Mutating a minibinder against a Streptomyces DUF7848 protein

The target is a DUF7848 domain-containing protein from Streptomyces.

Target sequence: MTRSVLRFVKHRITQQPGTDVTFAAECMACEWKVKPSADGAAVDIDCMSHTGRTGHPEFRRTCTSFAMVTRVGTEAASAR

Starting binder sequence: SEREMELGALKAMLSHLQMLKANGVRSKDVDKLMREIRSVIRKARAGEDVKEIKKMIDALIERLKRVMKKLNQ

Folding the sequences together gives this model.
Amino acid sequence: MTRSVLRFVKHRITQQPGTDVTFAAECMACEWKVKPSADGAAVDIDCMSHTGRTGHPEFRRTCTSFAMVTRVGTEAASAR
Amino acid sequence: SEREMELGALKAMLSHLQMLKANGVRSKDVDKLMREIRSVIRKARAGEDVKEIKKMIDALIERLKRVMKKLNQ
């Protein structure tokens, strides 16, 4: 059996290359949902239009992103 | 009613643009869009076919998205 040793090294978290932040929303009062989009303002406009049409003022909003964690110095161990 | 729902959507769009102007946004695109929204409100109140009003609203929503995207650049 191999025991793992926890190590605290300096890390950096960044958005995963090639991905976008995606915004979505759903009405809390009915089954209406907005199409997910990288354009958060467009999602908000669709929600406002829904409230205007229905009087439903409440939405669950979701923002999804993908992140990558890299170790500082891992790539630069020999190059520094 | 269906007509009242479409009027609600138009009023929500108009209210949002009015708020942007009150907060200092100055844009000819915003002013033009507000005029067109008011025109569609007048047609809806005048009894224009609700199916035609829905088509006009869908187009206005897409234009609002494009205007907001441009303002956010």

All structures and outcomes described here are computed predictions, and none comes from an experiment.

1. What does D58H/N72Y do to the starting design, the first incumbent? Both positions lie in binder helix 3, where D58 grazes target R53 and N72 grazes target A41. The pair is predicted to diminish binding and is dropped. The variant has no reliable placement on the target. Losing a negative charge near the arginine or adding a bulky tyrosine could each be responsible.

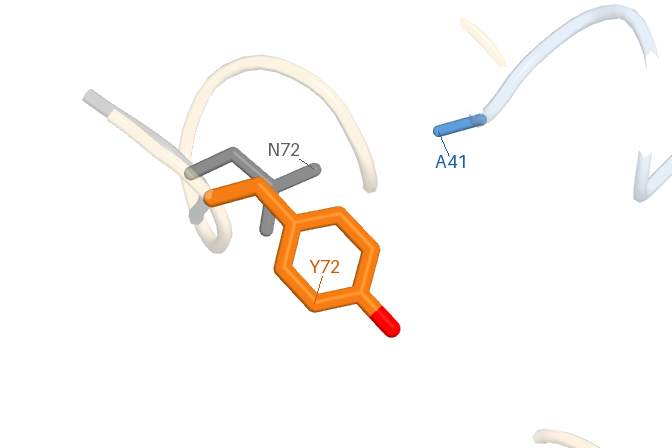
N72Y is overlaid on the incumbent's pose near target A41, with the old side chain gray, the new one orange and the target blue. Throughout, dashed lines are the polar contacts of just the one model drawn; some don't hold up in repeat predictions, and the text doesn't count them.

2. How does E6A/L64Y fare? In binder helix 1, E6 forms a salt bridge with target R53, while L64 in helix 3 rests against target I45. This variant is expected to reduce affinity, so the incumbent stays. Its bound position is uncertain, but alanine cannot form the salt bridge, and tyrosine may be too large for the leucine's place.

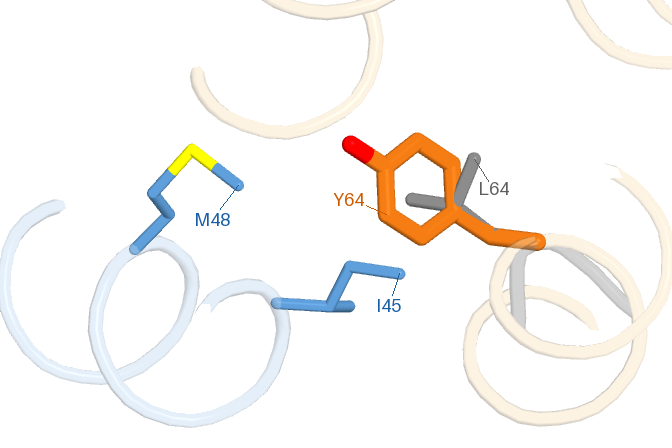
L64Y is laid onto the incumbent's pose beside target I45 and M48.

3. What happens with E6T alone? Here only the binder glutamate that pairs with target R53 changes. The mutation is predicted to diminish binding and is set aside. No dependable pose emerges. Threonine, like alanine, is short and uncharged, which suggests that the glutamate's reach and negative charge matter.

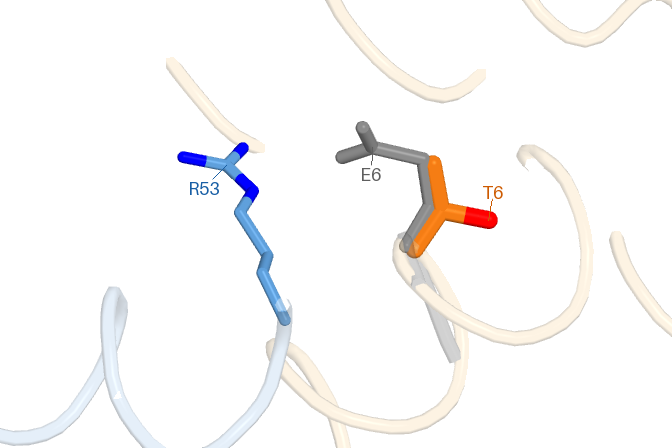
E6T is shown with target R53, using the incumbent's pose.

4. What comes of changing two lysines in binder helix 3 with K65I/K69Q? K65 lies against target A42 and I45 and forms a salt bridge with target D46, whereas K69 only brushes target D39. Reduced affinity is expected, and both lysines stay. The new contacts cannot be read with confidence. Both mutations remove positive charge near target aspartates, and the lost salt bridge is a plausible cause, though it is not tested alone.

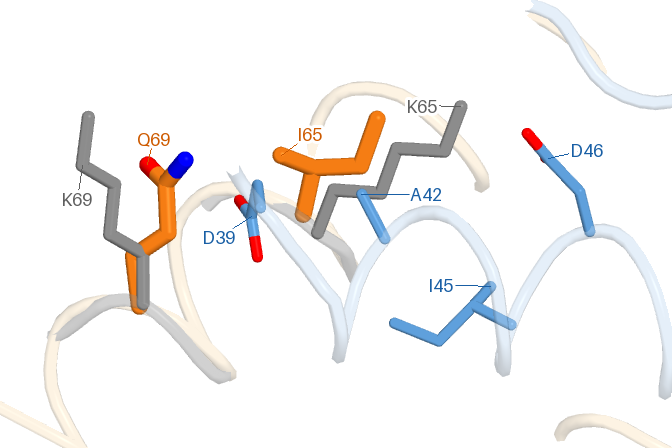
K65I/K69Q is superimposed on the incumbent's pose with target D39, A42, I45 and D46.

5. How do the larger aromatic side chains of H16W/L64Y affect the design? H16 in binder helix 1 contacts target M48, and binder L64 contacts target I45. Together the mutations are predicted to diminish binding, and neither is kept. The variant cannot be placed with any certainty. Crowding is possible at either site, but L64Y also appears in variant 2, so the tryptophan need not be at fault.

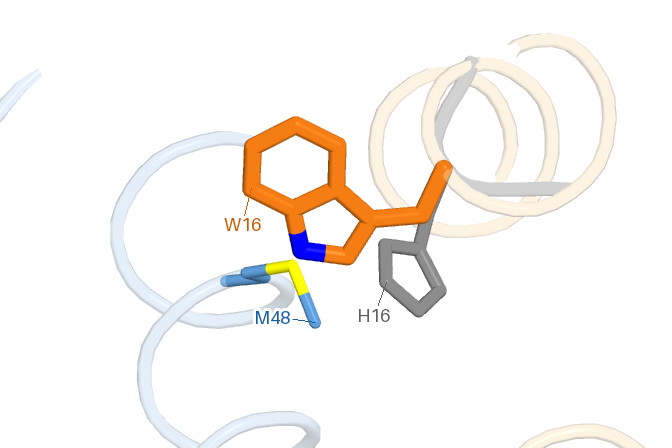
H16W appears beside target M48 in the incumbent's pose.

6. What about H16F by itself? It replaces the binder's polar histidine ring next to target M48 with a nonpolar one. Predicted binding is about unchanged, and the incumbent keeps H16. The phenylalanine also leans on M48, suggesting that this methionine accepts a medium-sized ring of either kind.

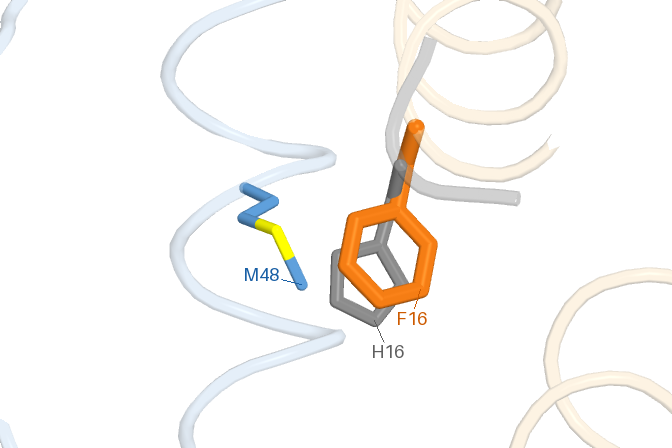
H16F is shown next to target M48.

7. What follows when A9Q/A12W enlarges two alanines in binder helix 1? A9 sits against target R53, and A12 lightly touches target M48 and G52. The change is expected to reduce affinity, so the alanines remain. There is no trustworthy pose to inspect. Small side chains may let this helix approach the target closely, and either replacement could obstruct it.

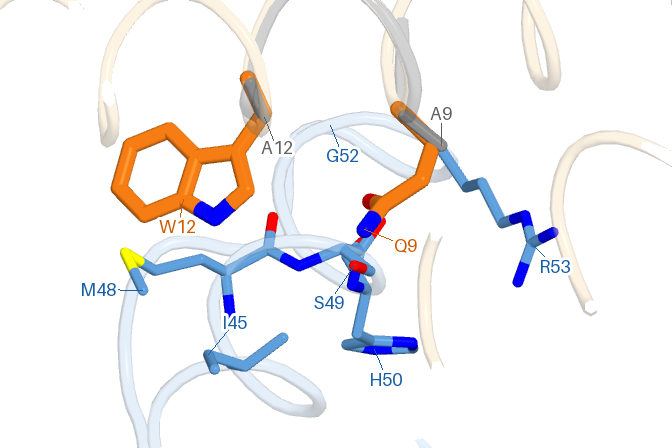
A9Q/A12W is laid onto the incumbent's pose with target I45, M48, S49, H50, G52 and R53.

8. What is the effect of M5E? M5, in binder helix 1, lies along target R53. A glutamate here is predicted to diminish binding and is not adopted. Although an acid might seem a natural partner for arginine, the variant finds no convincing pose. Methionine's flexible, nonpolar chain probably covers the arginine in a way that a charged side chain does not.

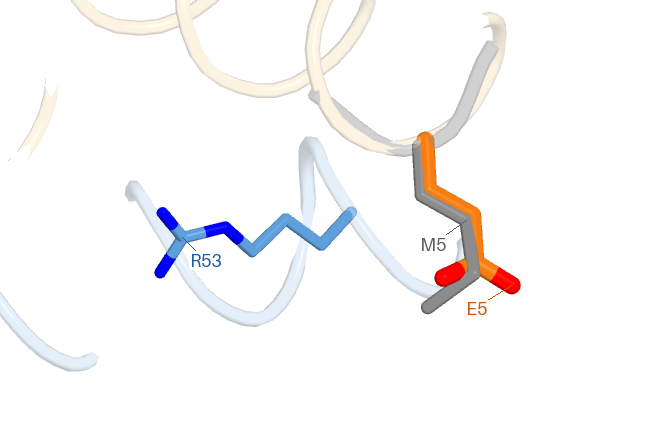
M5E is overlaid on the incumbent's pose beside target R53.

9. How does M19Q/M56E compare with the incumbent? M19 in binder helix 1 and M56 in helix 3 make no lasting contact with the target. The pair is predicted to boost binding, and this variant becomes the incumbent. Neither new residue makes steady contact either, so the contacts do not explain the gain. Polar side chains may suit the binder's own surface better, but neither mutation can be credited separately.

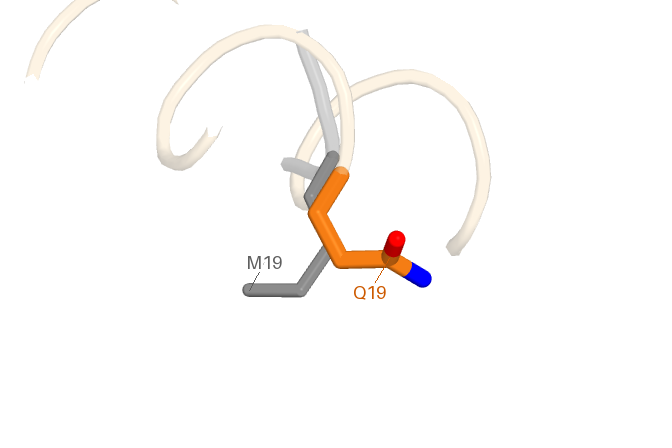
M19Q is shown with no target residue near enough to draw.

10. Does R63K make a difference? R63, in binder helix 3, has no consistent partner on the target. Expected affinity stays about level with the new incumbent's, and the mutation is left out. Lysine likewise has no steady partner and preserves the positive charge, which probably explains the indifference.

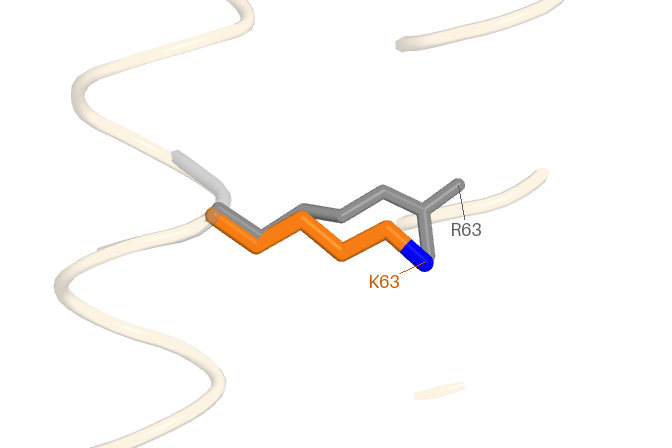
R63K is shown without target residues, as none lies close enough.

11. Where does E6G/L64F lead? It replaces the binder's E6, which pairs with target R53, and its L64, which meets target I45. The variant is expected to reduce affinity sharply and is discarded. Its docking is unresolved. Glycine removes the salt bridge and may loosen helix 1, while phenylalanine, like tyrosine, may fit poorly in the leucine's space.

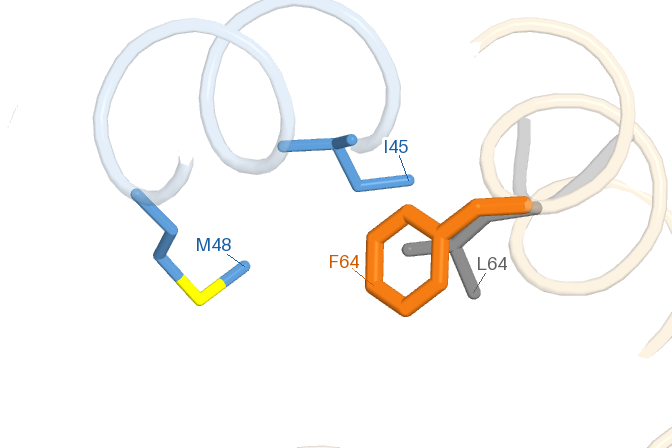
L64F is superimposed on the incumbent's pose near target I45 and M48.

12. What does L64P/N72E do in binder helix 3? L64 presses on target I45, and N72 only just reaches target A41. Greatly diminished binding is predicted, leaving the incumbent in place. No reliable complex is obtained. Proline lacks the backbone hydrogen that a helix uses for bonding and could distort this stretch, although a contribution from N72E cannot be excluded.

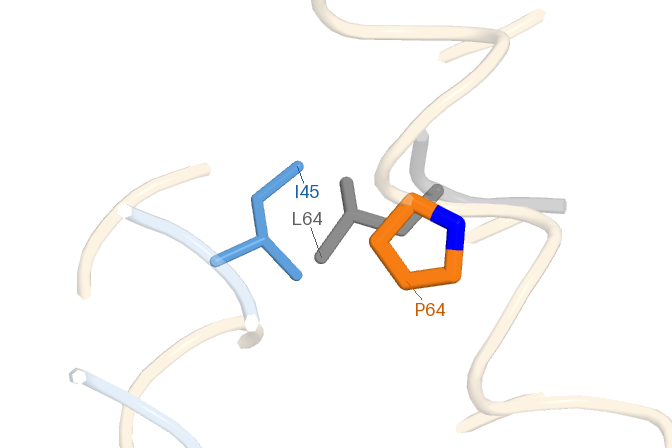
L64P appears with target I45, laid onto the incumbent's pose.

13. How does the design respond to A9V? This adds two methyl groups to the binder alanine that sits against target R53. The mutation is predicted to diminish binding severely, so A9 stays. The pose is again uncertain. Together with variant 7, the result suggests that there is little spare room here, and valine's weaker preference for helices may add to the cost.

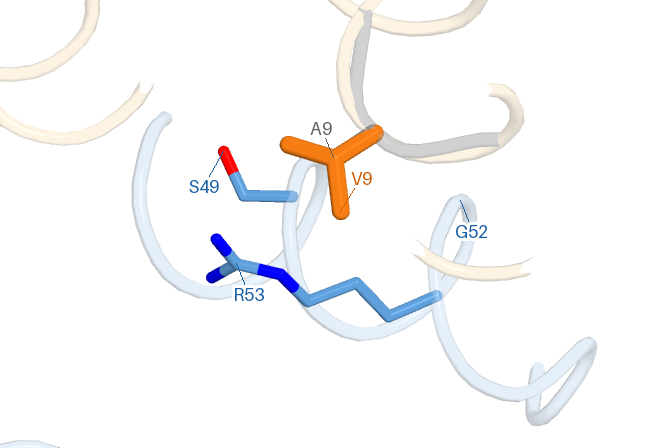
A9V is overlaid on the incumbent's pose with target S49, G52 and R53.

14. What results from M5K/K65W? Binder M5 covers target R53, while binder K65 touches target A42 and I45 and pairs with target D46. A large reduction in affinity is expected, and neither mutation goes forward. Without a credible pose, the reasons are inferred. Lysine, like glutamate before it, puts a charge in the methionine's place and may also repel R53, while tryptophan adds bulk and cannot form the salt bridge.

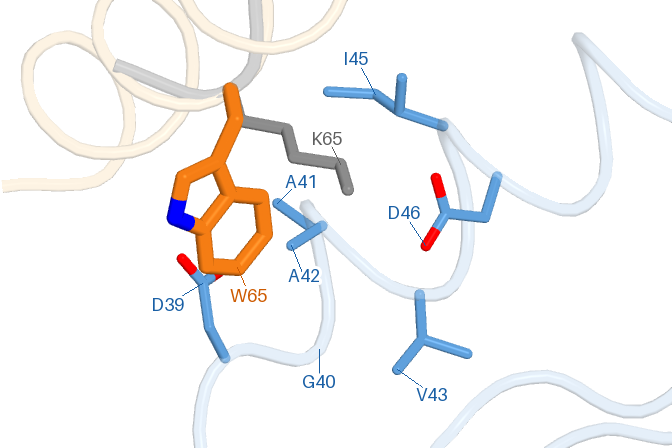
K65W is set in the incumbent's pose among target residues including A42, I45 and D46.

15. What does I57T change? I57, in binder helix 3, makes only glancing contact with target R53. The mutation is predicted to boost binding greatly, and it joins M19Q/M56E in the incumbent. T57 still only skims R53, but contacts appear elsewhere along the helix. Binder I61 settles against target S49, and like charges draw close, with binder K54 near target R53 and binder E62 near target D46. The smaller side chain may let helix 3 seat more closely, with a benefit that outweighs any repulsion.

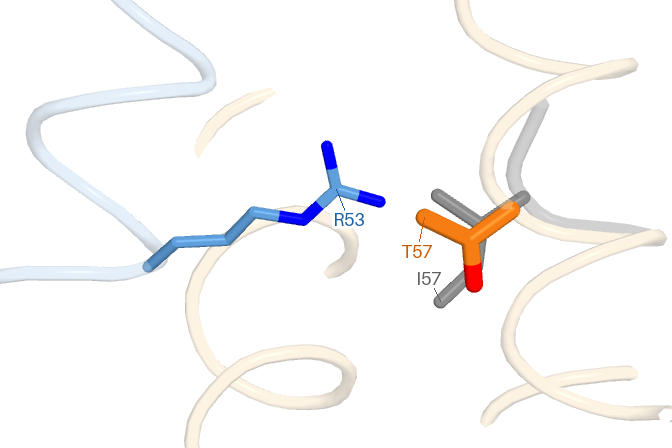
I57T is shown with target R53.

16. Does E36Q matter? E36 sits in binder helix 2 and has no stable contact with the target. Affinity is expected to remain much the same, so the incumbent retains E36. The glutamine makes no steady contact either, suggesting that this charge has little bearing on the interface.

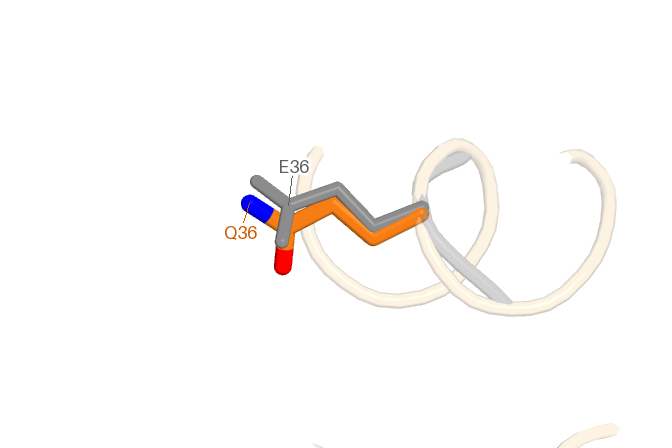
E36Q is shown with no target residue within drawing range.

The best design overall carries M19Q/M56E/I57T and is expected to enhance affinity greatly over the start. Its interface is modelled with confidence and includes a salt bridge from binder D58 to target R53, a pair that hardly meets in the starting design.

Final binder sequence: SEREMELGALKAMLSHLQQLKANGVRSKDVDKLMREIRSVIRKARAGEDVKEIKKETDALIERLKRVMKKLNQ

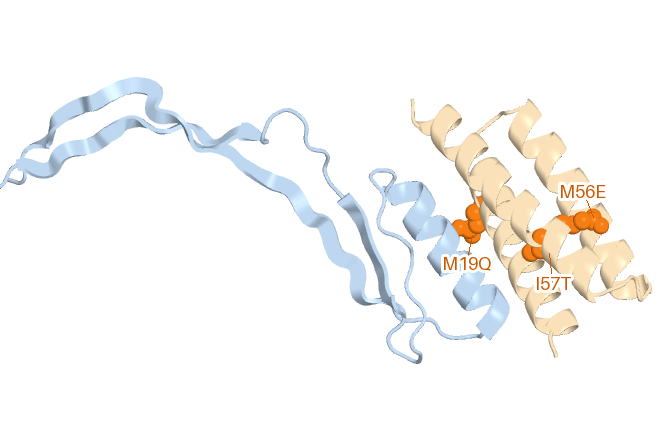
The final complex shows the target in pale blue and the binder in pale orange, with the M19Q/M56E/I57T side chains as orange spheres.

What, then, does this target want from a binder? The predictions favor binder helices 1 and 3 lying against the target's helical surface from A42 to R53. Around target R53, they favor a flexible nonpolar side chain at binder M5, an acid at E6 and a very small residue at A9, each supported by a single mutation, with D58 supplying another acid. Target M48 accepts histidine or phenylalanine at binder position 16.

On helix 3, the modelled interface uses nonpolar, nonaromatic side chains, with binder L64 and M68 against target I45 and binder I61 against target S49. The long, positive binder K65 both lies across target A42 and I45 and pairs with target D46. The evidence here is less direct, since L64 and K65 change only alongside other residues, and I61 and M68 are never varied.

The predictions disfavor a charge at binder position 5, loss of the acid at 6 and added bulk at 9, as well as variants with an aromatic residue or proline at 64 or without the lysine at 65. They favor keeping those contacts intact while placing more polar residues at or beyond the edge of the interface: threonine at 57, and glutamine at 19 together with glutamate at 56.